# Designing a minibinder for an Adhaeretor mobilis protein

The target is a carboxypeptidase regulatory-like domain-containing protein from Adhaeretor mobilis.

Target sequence: MSLRTLLFCALGCVAPLGGCADENAVGRFAVSGTVAYDGQQITNGTIDLIPANGFDGKSAGAKIIDGRYEIPQLEGPEQGPYLVMIVANRPSGKRVPADEGSSELVDVPEQYIPSIYNDRTTLKAEISGDRDDLNFDLEKPKQTRRRR

Starting binder, the first template: SEAFEELYELLKDDYKSTYSYFYSLNYPKVKKIVKKYGLSEDQAEALLREVYHEIAREVLEKQ

Folding the sequences together gives this model.
Amino acid sequence: MSLRTLLFCALGCVAPLGGCADENAVGRFAVSGTVAYDGQQITNGTIDLIPANGFDGKSAGAKIIDGRYEIPQLEGPEQGPYLVMIVANRPSGKRVPADEGSSELVDVPEQYIPSIYNDRTTLKAEISGDRDDLNFDLEKPKQTRRRR
Amino acid sequence: SEAFEELYELLKDDYKSTYSYFYSLNYPKVKKIVKKYGLSEDQAEALLREVYHEIAREVLEKQ
């Protein structure tokens, strides 16, 4: 009636036994992956990893280019819990001079990722080593009542 | 650094532009600071990321 079999799995997660196998002297990890919003690649944006819950780690981040980001080891997150912030830009249709005194107009990009994925983020990542598969498929906010 | 402090003071009051720091490199007031300190594009981007991370920590701590 006791589920003692589950204790073997829990016992396998021993805390770090020491630094004798720690070849990562800086304690930072390379992290990469893909990012999409509403099924579309984020062409131009940023992803940032910010230490969570008072965790005293280093922040890290990278550009998102055509749906991918790469954070090199020396600039990467440390082992621990992170909050993830994602922002992205797209053309707004608003035009301003390209530079001081220019008669050439350019489009002003707009940030379009909902705040629940950045300044009010619900995204989390637990970092425990290098990885190349930390992917985020962001959904539009949940007002998708379809009655058609 | 003084460049950091100028960018931080500029951007902390313009909250939405902080979450679009790729756009921030094209923002005229940011360009002026970048030029003032002779920063390369790579240096400016790295510095803006540091400023952005400081603001983000402050925003998320208010949660």
């Amino acid at each position: 009636m006791s589920l003692r079999t589950l204790l073997f799995c829990a016992l396998g997660c021993v805390a770090p036994l020491g630094g004798c196998a720690d070849e990562n002297a800086v304690g930072r990890f390379a992290v990469s992956g893909t990012v999409a919003y509403d099924g579309q690649q984020i062409t131009n944006g940023t992803i940032d990893l910010i230490p969570a819950n008072g965790f005293d780690g280093k922040s890290a981040g990278a550009k998102i280019i055509d749906g991918r980001y790469e954070i090199p080891q020396l600039e990467g997150p440390e082992q621990g819990p992170y909050l993830v912030m994602i922002v992205a830009n797209r053309p707004s249709g608003k035009r301003v001079p390209a530079d001081e005194g220019s008669s050439e107009l350019v489009d002003v990009p707009e940030q379009y990722i909902p705040s629940i994925y950045n300044d009010r983020t619900t995204l989390k990542a637990e970092i425990s080593g290098d990885r190349d598969d930390l992917n985020f498929d962001l959904e539009k906010p949940k007002q998708t009542r379809r009655r058609r | 650094s003084e460049a950091f402090e100028e960018l931080y003071e500029l951007l902390k009051d313009d909250y939405k532009s902080t979450y679009s720091y790729f756009y921030s490199l094209n923002y005229p007031k940011v360009k002026k600071i970048v030029k003032k300190y002779g920063l390369s594009e790579d240096q400016a981007e790295a510095l803006l990321r540091e400023v952005y991370h400081e603001i983000a920590r402050e925003v998320l701590e208010k949660q």

All structures and outcomes here are computed predictions, and none has been confirmed by experiment.

## Phe22Tyr and Leu60Asp

If these changes are made, binding is likely to be far poorer. In the template, loop residue Phe22 rests against target Lys63, and Leu60, on helix 3, covers target Ile50, Leu83 and Met85. The candidate has no reliable pose, plausibly because aspartate puts a charge on that hydrophobic patch.

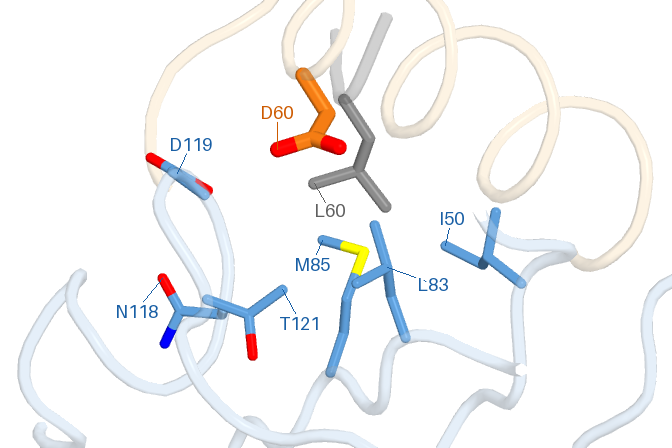
Leu60Asp near target Ile50, Leu83 and Met85, with the old side chain gray, the new one orange and target residues blue. In every panel, a dashed line is a polar contact in that particular model; the text counts only contacts that most of the models share.

## Arg49Asn, Tyr52Lys and Leu60Thr

With these changes, the target is expected to find the binder a much looser partner. All three lie on helix 3, where Arg49 meets target Gly61 and Tyr52 meets target Asp48. No dependable pose emerges. Threonine may be too short and polar to replace Leu60, but its effect is not isolated.

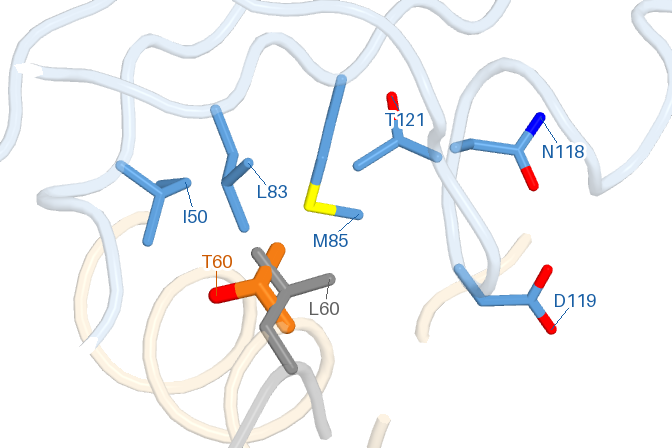
Leu60Thr near target Ile50, Leu83 and Met85.

## Tyr15Lys, His53Met and Arg57Asp

This candidate's predicted interaction loses considerable strength against the template. Loop residue Tyr15 hydrogen-bonds to target Asp119. On helix 3, His53 bonds to target Asp48 and Arg57 lies against target Ile50. The new pose is too uncertain to show which replacement matters.

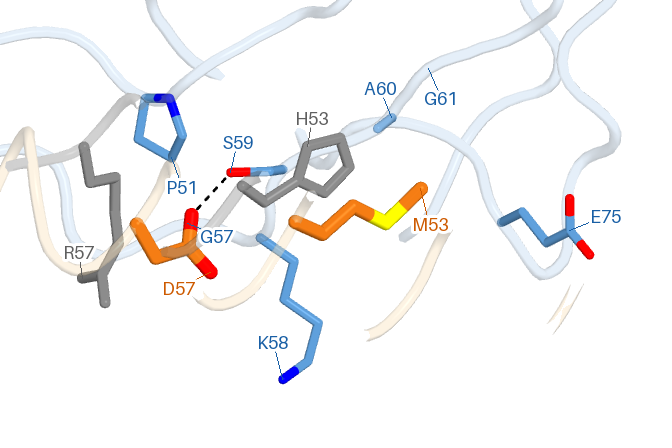
His53Met and Arg57Asp near target Pro51, Ser59 and Ala60.

## Tyr15Leu and Tyr19Phe

If these loop changes are introduced, modelled binding stays about the same. Leu15 gives up the hydrogen bond to target Asp119, while Phe19 keeps the contact with target Val87 and adds target Met85. Loss and gain may cancel, or Tyr15 may contribute little. The template stays.

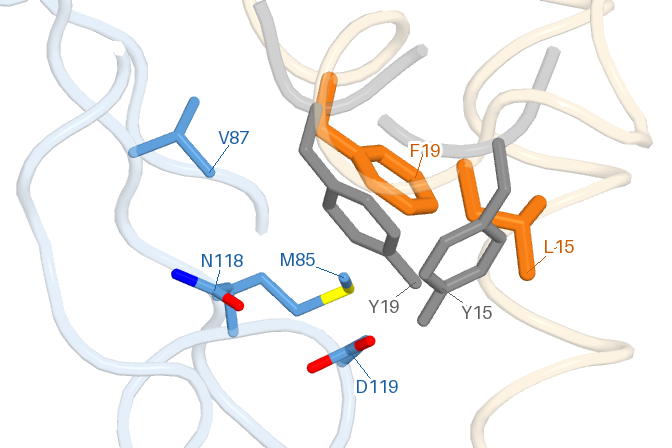
Tyr19Phe and Tyr15Leu near target Met85, Val87 and Asp119.

## Tyr19Val and His53Ile

For this binder, the pair is predicted to hinder binding. Val19 leaves target Val87 and only grazes target Asn89 and Gln111. His53 spans target Asp48, Ile50, Ser59 and Ala60, whereas Ile53 retains only Ser59. Tyr15 also loses its hydrogen bond. These branched side chains seem to cover less surface than the rings they replace.

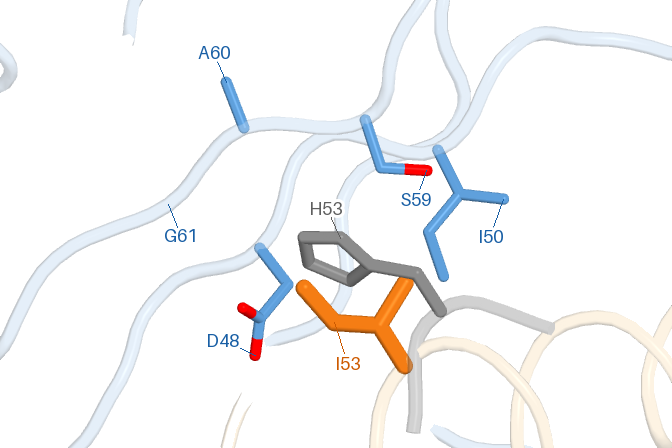
His53Ile near target Asp48, Ile50, Ser59 and Ala60.

## Tyr15Ser, Ser20Trp and Phe22Gln

If these loop changes are made, binding is likely to be comparable. Positions 15 and 20 lose their hydrogen bonds to target Asp119 and Asn89, respectively. Gln22 trades target Lys63 for contact with target Thr46 and a bond to the neighboring Gly45 backbone, perhaps compensating. The template is kept.

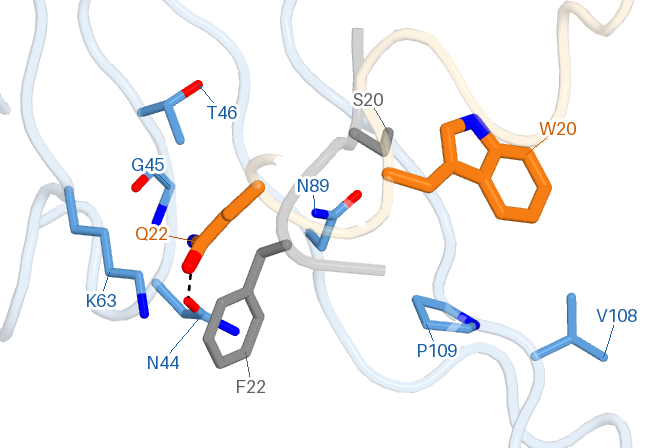
Phe22Gln and Ser20Trp near target Gly45, Thr46 and Asn89.

## Glu45Ala, Tyr52His and Leu60Met

The target is expected to find this candidate a far looser partner. Alanine cannot keep Glu45's salt bridge from helix 3 to target Lys63, and the side chains facing target Asp48 and the hydrophobic patch change too. Without a trustworthy pose, the cause remains open.

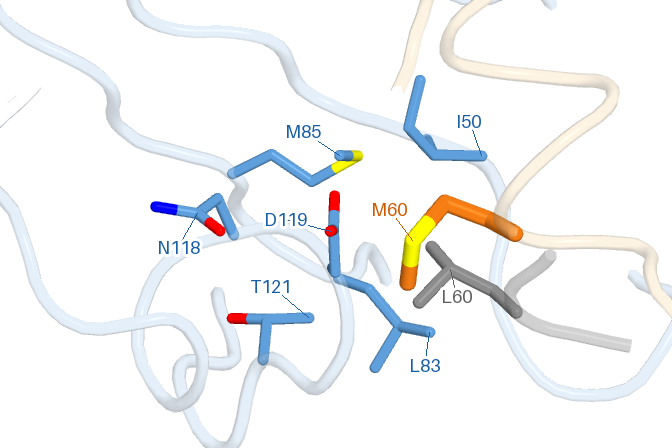
Leu60Met near target Ile50, Leu83 and Met85.

## Tyr52Ala and Leu60Ile

This candidate's computed interaction loses strength against the template. Ala52 no longer reaches target Asp48, while Ile60 still meets target Ile50, Leu83 and Met85. The lost contact is the visible cost, although isoleucine may also fit less snugly.

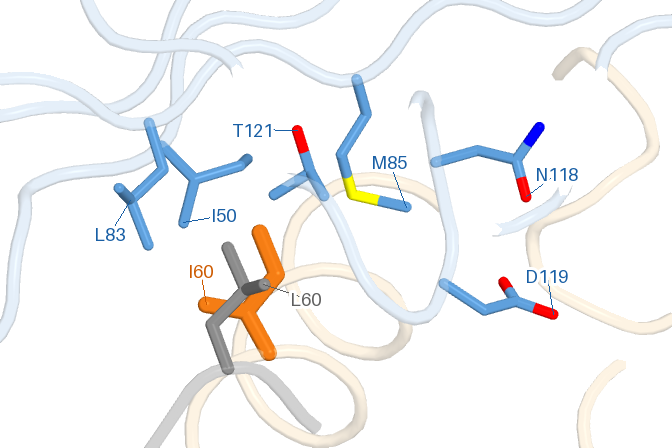
Leu60Ile near target Ile50, Leu83 and Met85.

## Tyr21Asp and Glu45Gln

If these changes are introduced, binding is predicted to weaken. Neutral Gln45 loses the salt bridge to target Lys63. The pose shifts, and loop position 21 moves from target Thr46 to Pro109, a nonpolar partner that probably suits aspartate poorly. New contacts from Lys16 to target Asp119 and Tyr19 to target Thr46 evidently do not compensate.

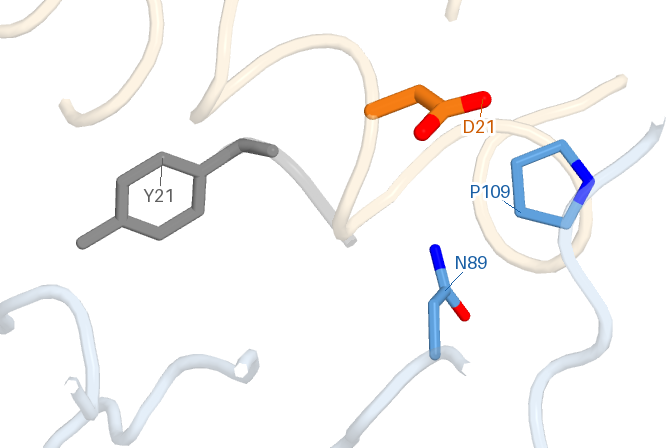
Tyr21Asp near target Asn89 and Pro109, with the old binder superimposed on the new pose.

## Lys16Pro, Tyr52Arg and Glu61His

For this binder, the combination helps predicted binding. Arg52 turns simple contact with target Asp48 into a salt bridge. Positions 16 and 61 previously held no steady contact. Now Pro16, in the loop, brushes target Asp119, and His61, on helix 3, bonds to the backbone of target Pro51 and rests against target Asn53.

The pose shifts, bringing Tyr21, Pro28 and Lys31 to target Val108, Asp99 and Ala98, respectively, while Tyr15's hydrogen bond and Glu45's salt bridge disappear. No single change can be credited, and all three enter the template.

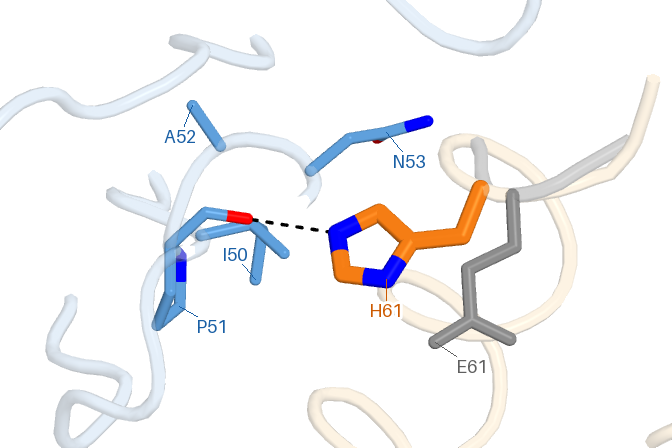
Glu61His near target Pro51 and Asn53.

## Tyr15Phe and Leu60Met

If these changes are made, binding is likely to be poorer. Phe15 keeps Tyr15's current contact with target Met85 and adds target Asp119. Met60 holds the hydrophobic patch and target Thr121 but loses Leu60's contact with Asp119. Flexible methionine may fill this site less well.

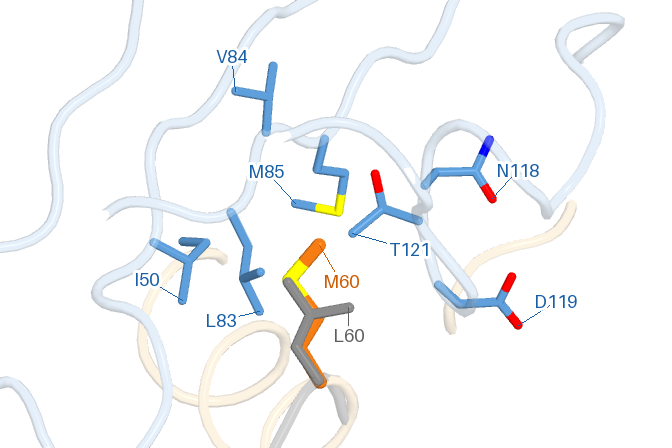
Leu60Met near target Ile50, Leu83, Met85, Asp119 and Thr121.

## His53Tyr, Arg57Ala and Glu61 restored (His61Glu)

The target is expected to find this candidate an essentially unchanged partner. Tyr53 preserves ring packing and swaps the hydrogen bond to target Asp48 for one to the target's Gly61 backbone. Ala57 and Glu61 give up bonds to the target backbone at Gly57 and Pro51. Pro28 and Lys31 disengage and Leu60 leaves target Asp119, but Glu45 regains its salt bridge and Arg52 reaches target Thr46. The trades appear to balance, and the template stays.

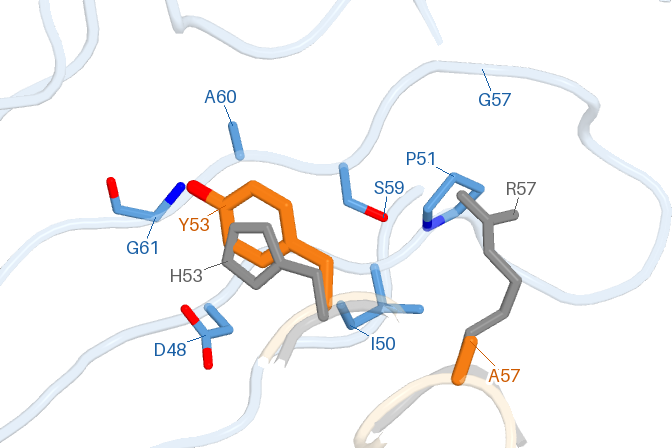
His53Tyr and Arg57Ala near target Asp48, Ile50, Gly57 and Gly61.

## Tyr15Pro and Ser20Asp

This candidate's modelled interaction gains strength over the template. Asp20 keeps serine's hydrogen bond to target Asn89, adds one to target Thr46 and forms a salt bridge with target Lys63, so a carboxylate seems to suit this polar site. Pro15 leaves target Met85 and only skims target Asp119, though it may stiffen the loop. Both are carried forward.

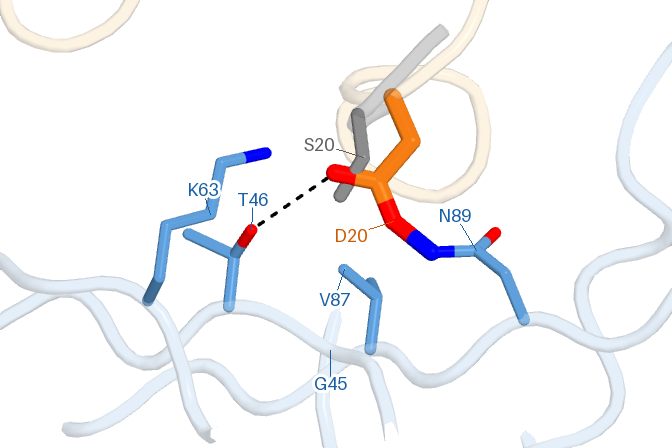
Ser20Asp near target Thr46, Lys63 and Asn89.

## Pro15Ala, Lys31Gln and Lys32Gln

If these changes are introduced, binding is expected to weaken. Ala15 grazes target Asp119 just as proline does. On helix 2, the lysines lightly touch target Ala98, Asp99 and Glu100, and the glutamines make no steady contact. Reduced attraction to this acidic loop, or a more flexible binder loop, could explain the decline.

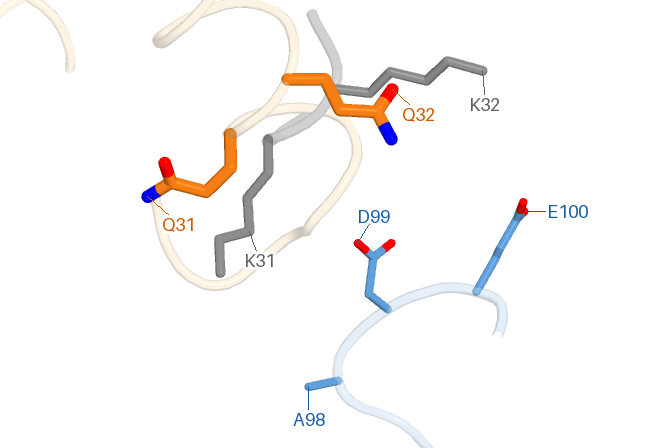
Lys31Gln and Lys32Gln near target Ala98, Asp99 and Glu100.

## Glu5Asn and Ser17Gly

For this binder, the pair greatly helps predicted binding. Position 5, on helix 1, has no steady target contact before or after. Ser17 lies against target Asn118 and bonds to target Asp119, whereas Gly17 bonds through its backbone to target Gln111 and Asp119. Thr18 gains backbone and side-chain bonds to Asp119, although Asp20 loses its bond to target Thr46. Glycine may let the loop settle closer, but Asn5 could also contribute. Both join the template.

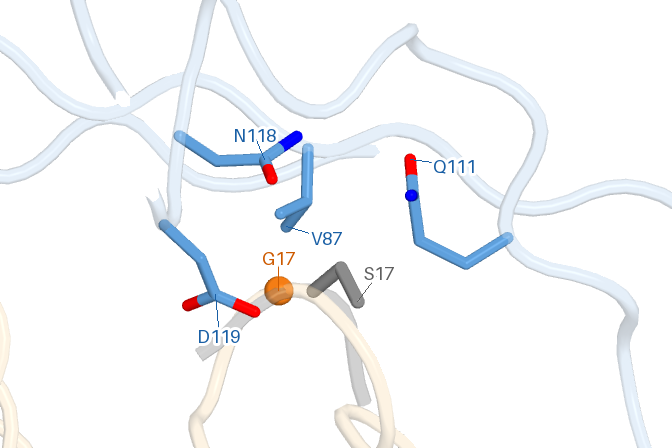
Ser17Gly near target Gln111, Asn118 and Asp119.

## Pro16Val, Asp20Ser and His61Gln

If these changes are made, binding is likely to be far poorer. Val16 loses proline's contact with target Met85. Ser20 still bonds to target Asn89 but leaves target Val87, and Gln61 holds neither target Pro51 nor Asn53. The backbone bonds of Gly17 and Thr18 also vanish, suggesting that Pro16, Asp20 or both support the loop's shape. The template stays.

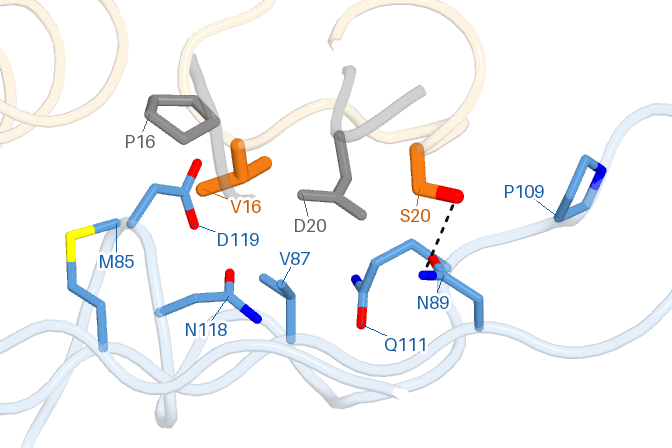
Asp20Ser and Pro16Val near target Met85, Val87, Asn89 and Asp119.

## What the predictions favor

The best design carries Glu5Asn, Tyr15Pro, Lys16Pro, Ser17Gly, Ser20Asp, Tyr52Arg and Glu61His. Its modelled interface is confident, and it is predicted to bind far better than the starting binder.

Final sequence: SEAFNELYELLKDDPPGTYDYFYSLNYPKVKKIVKKYGLSEDQAEALLREVRHEIAREVLHKQ

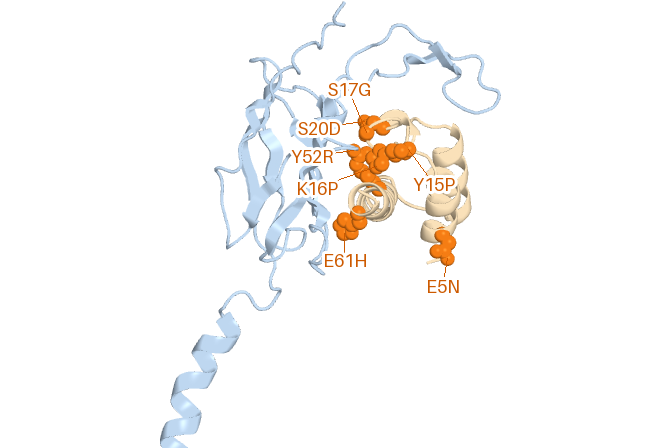
The final complex, with the target pale blue, the binder pale orange and side chains that differ from the start as orange spheres.

On helix 3, the predictions favor Leu60, beside Ala56, covering the target's hydrophobic patch of Ile50, Leu83 and Met85. They also favor a positive Arg52 facing target Asp48 and a ring at position 53. Arg57 and His61 bond to the target backbone but appear replaceable alongside Tyr53.

In the loop, they favor Pro15, Pro16 and Gly17, with the backbone of Gly17 and Thr18 bonding to target Asp119. Asp20 supplies a polar partner for target Asn89, and Tyr21 a ring for target Val108 and Pro109. On helix 2, a positive Lys31 suits target Asp99.

Because changes always come in groups, individual preferences remain inferences. The predictions argue against replacing Leu60, putting aliphatic side chains at position 53, neutralizing the lysines near the target's acidic loop, or disturbing the backbone hydrogen bonds of Gly17 and Thr18.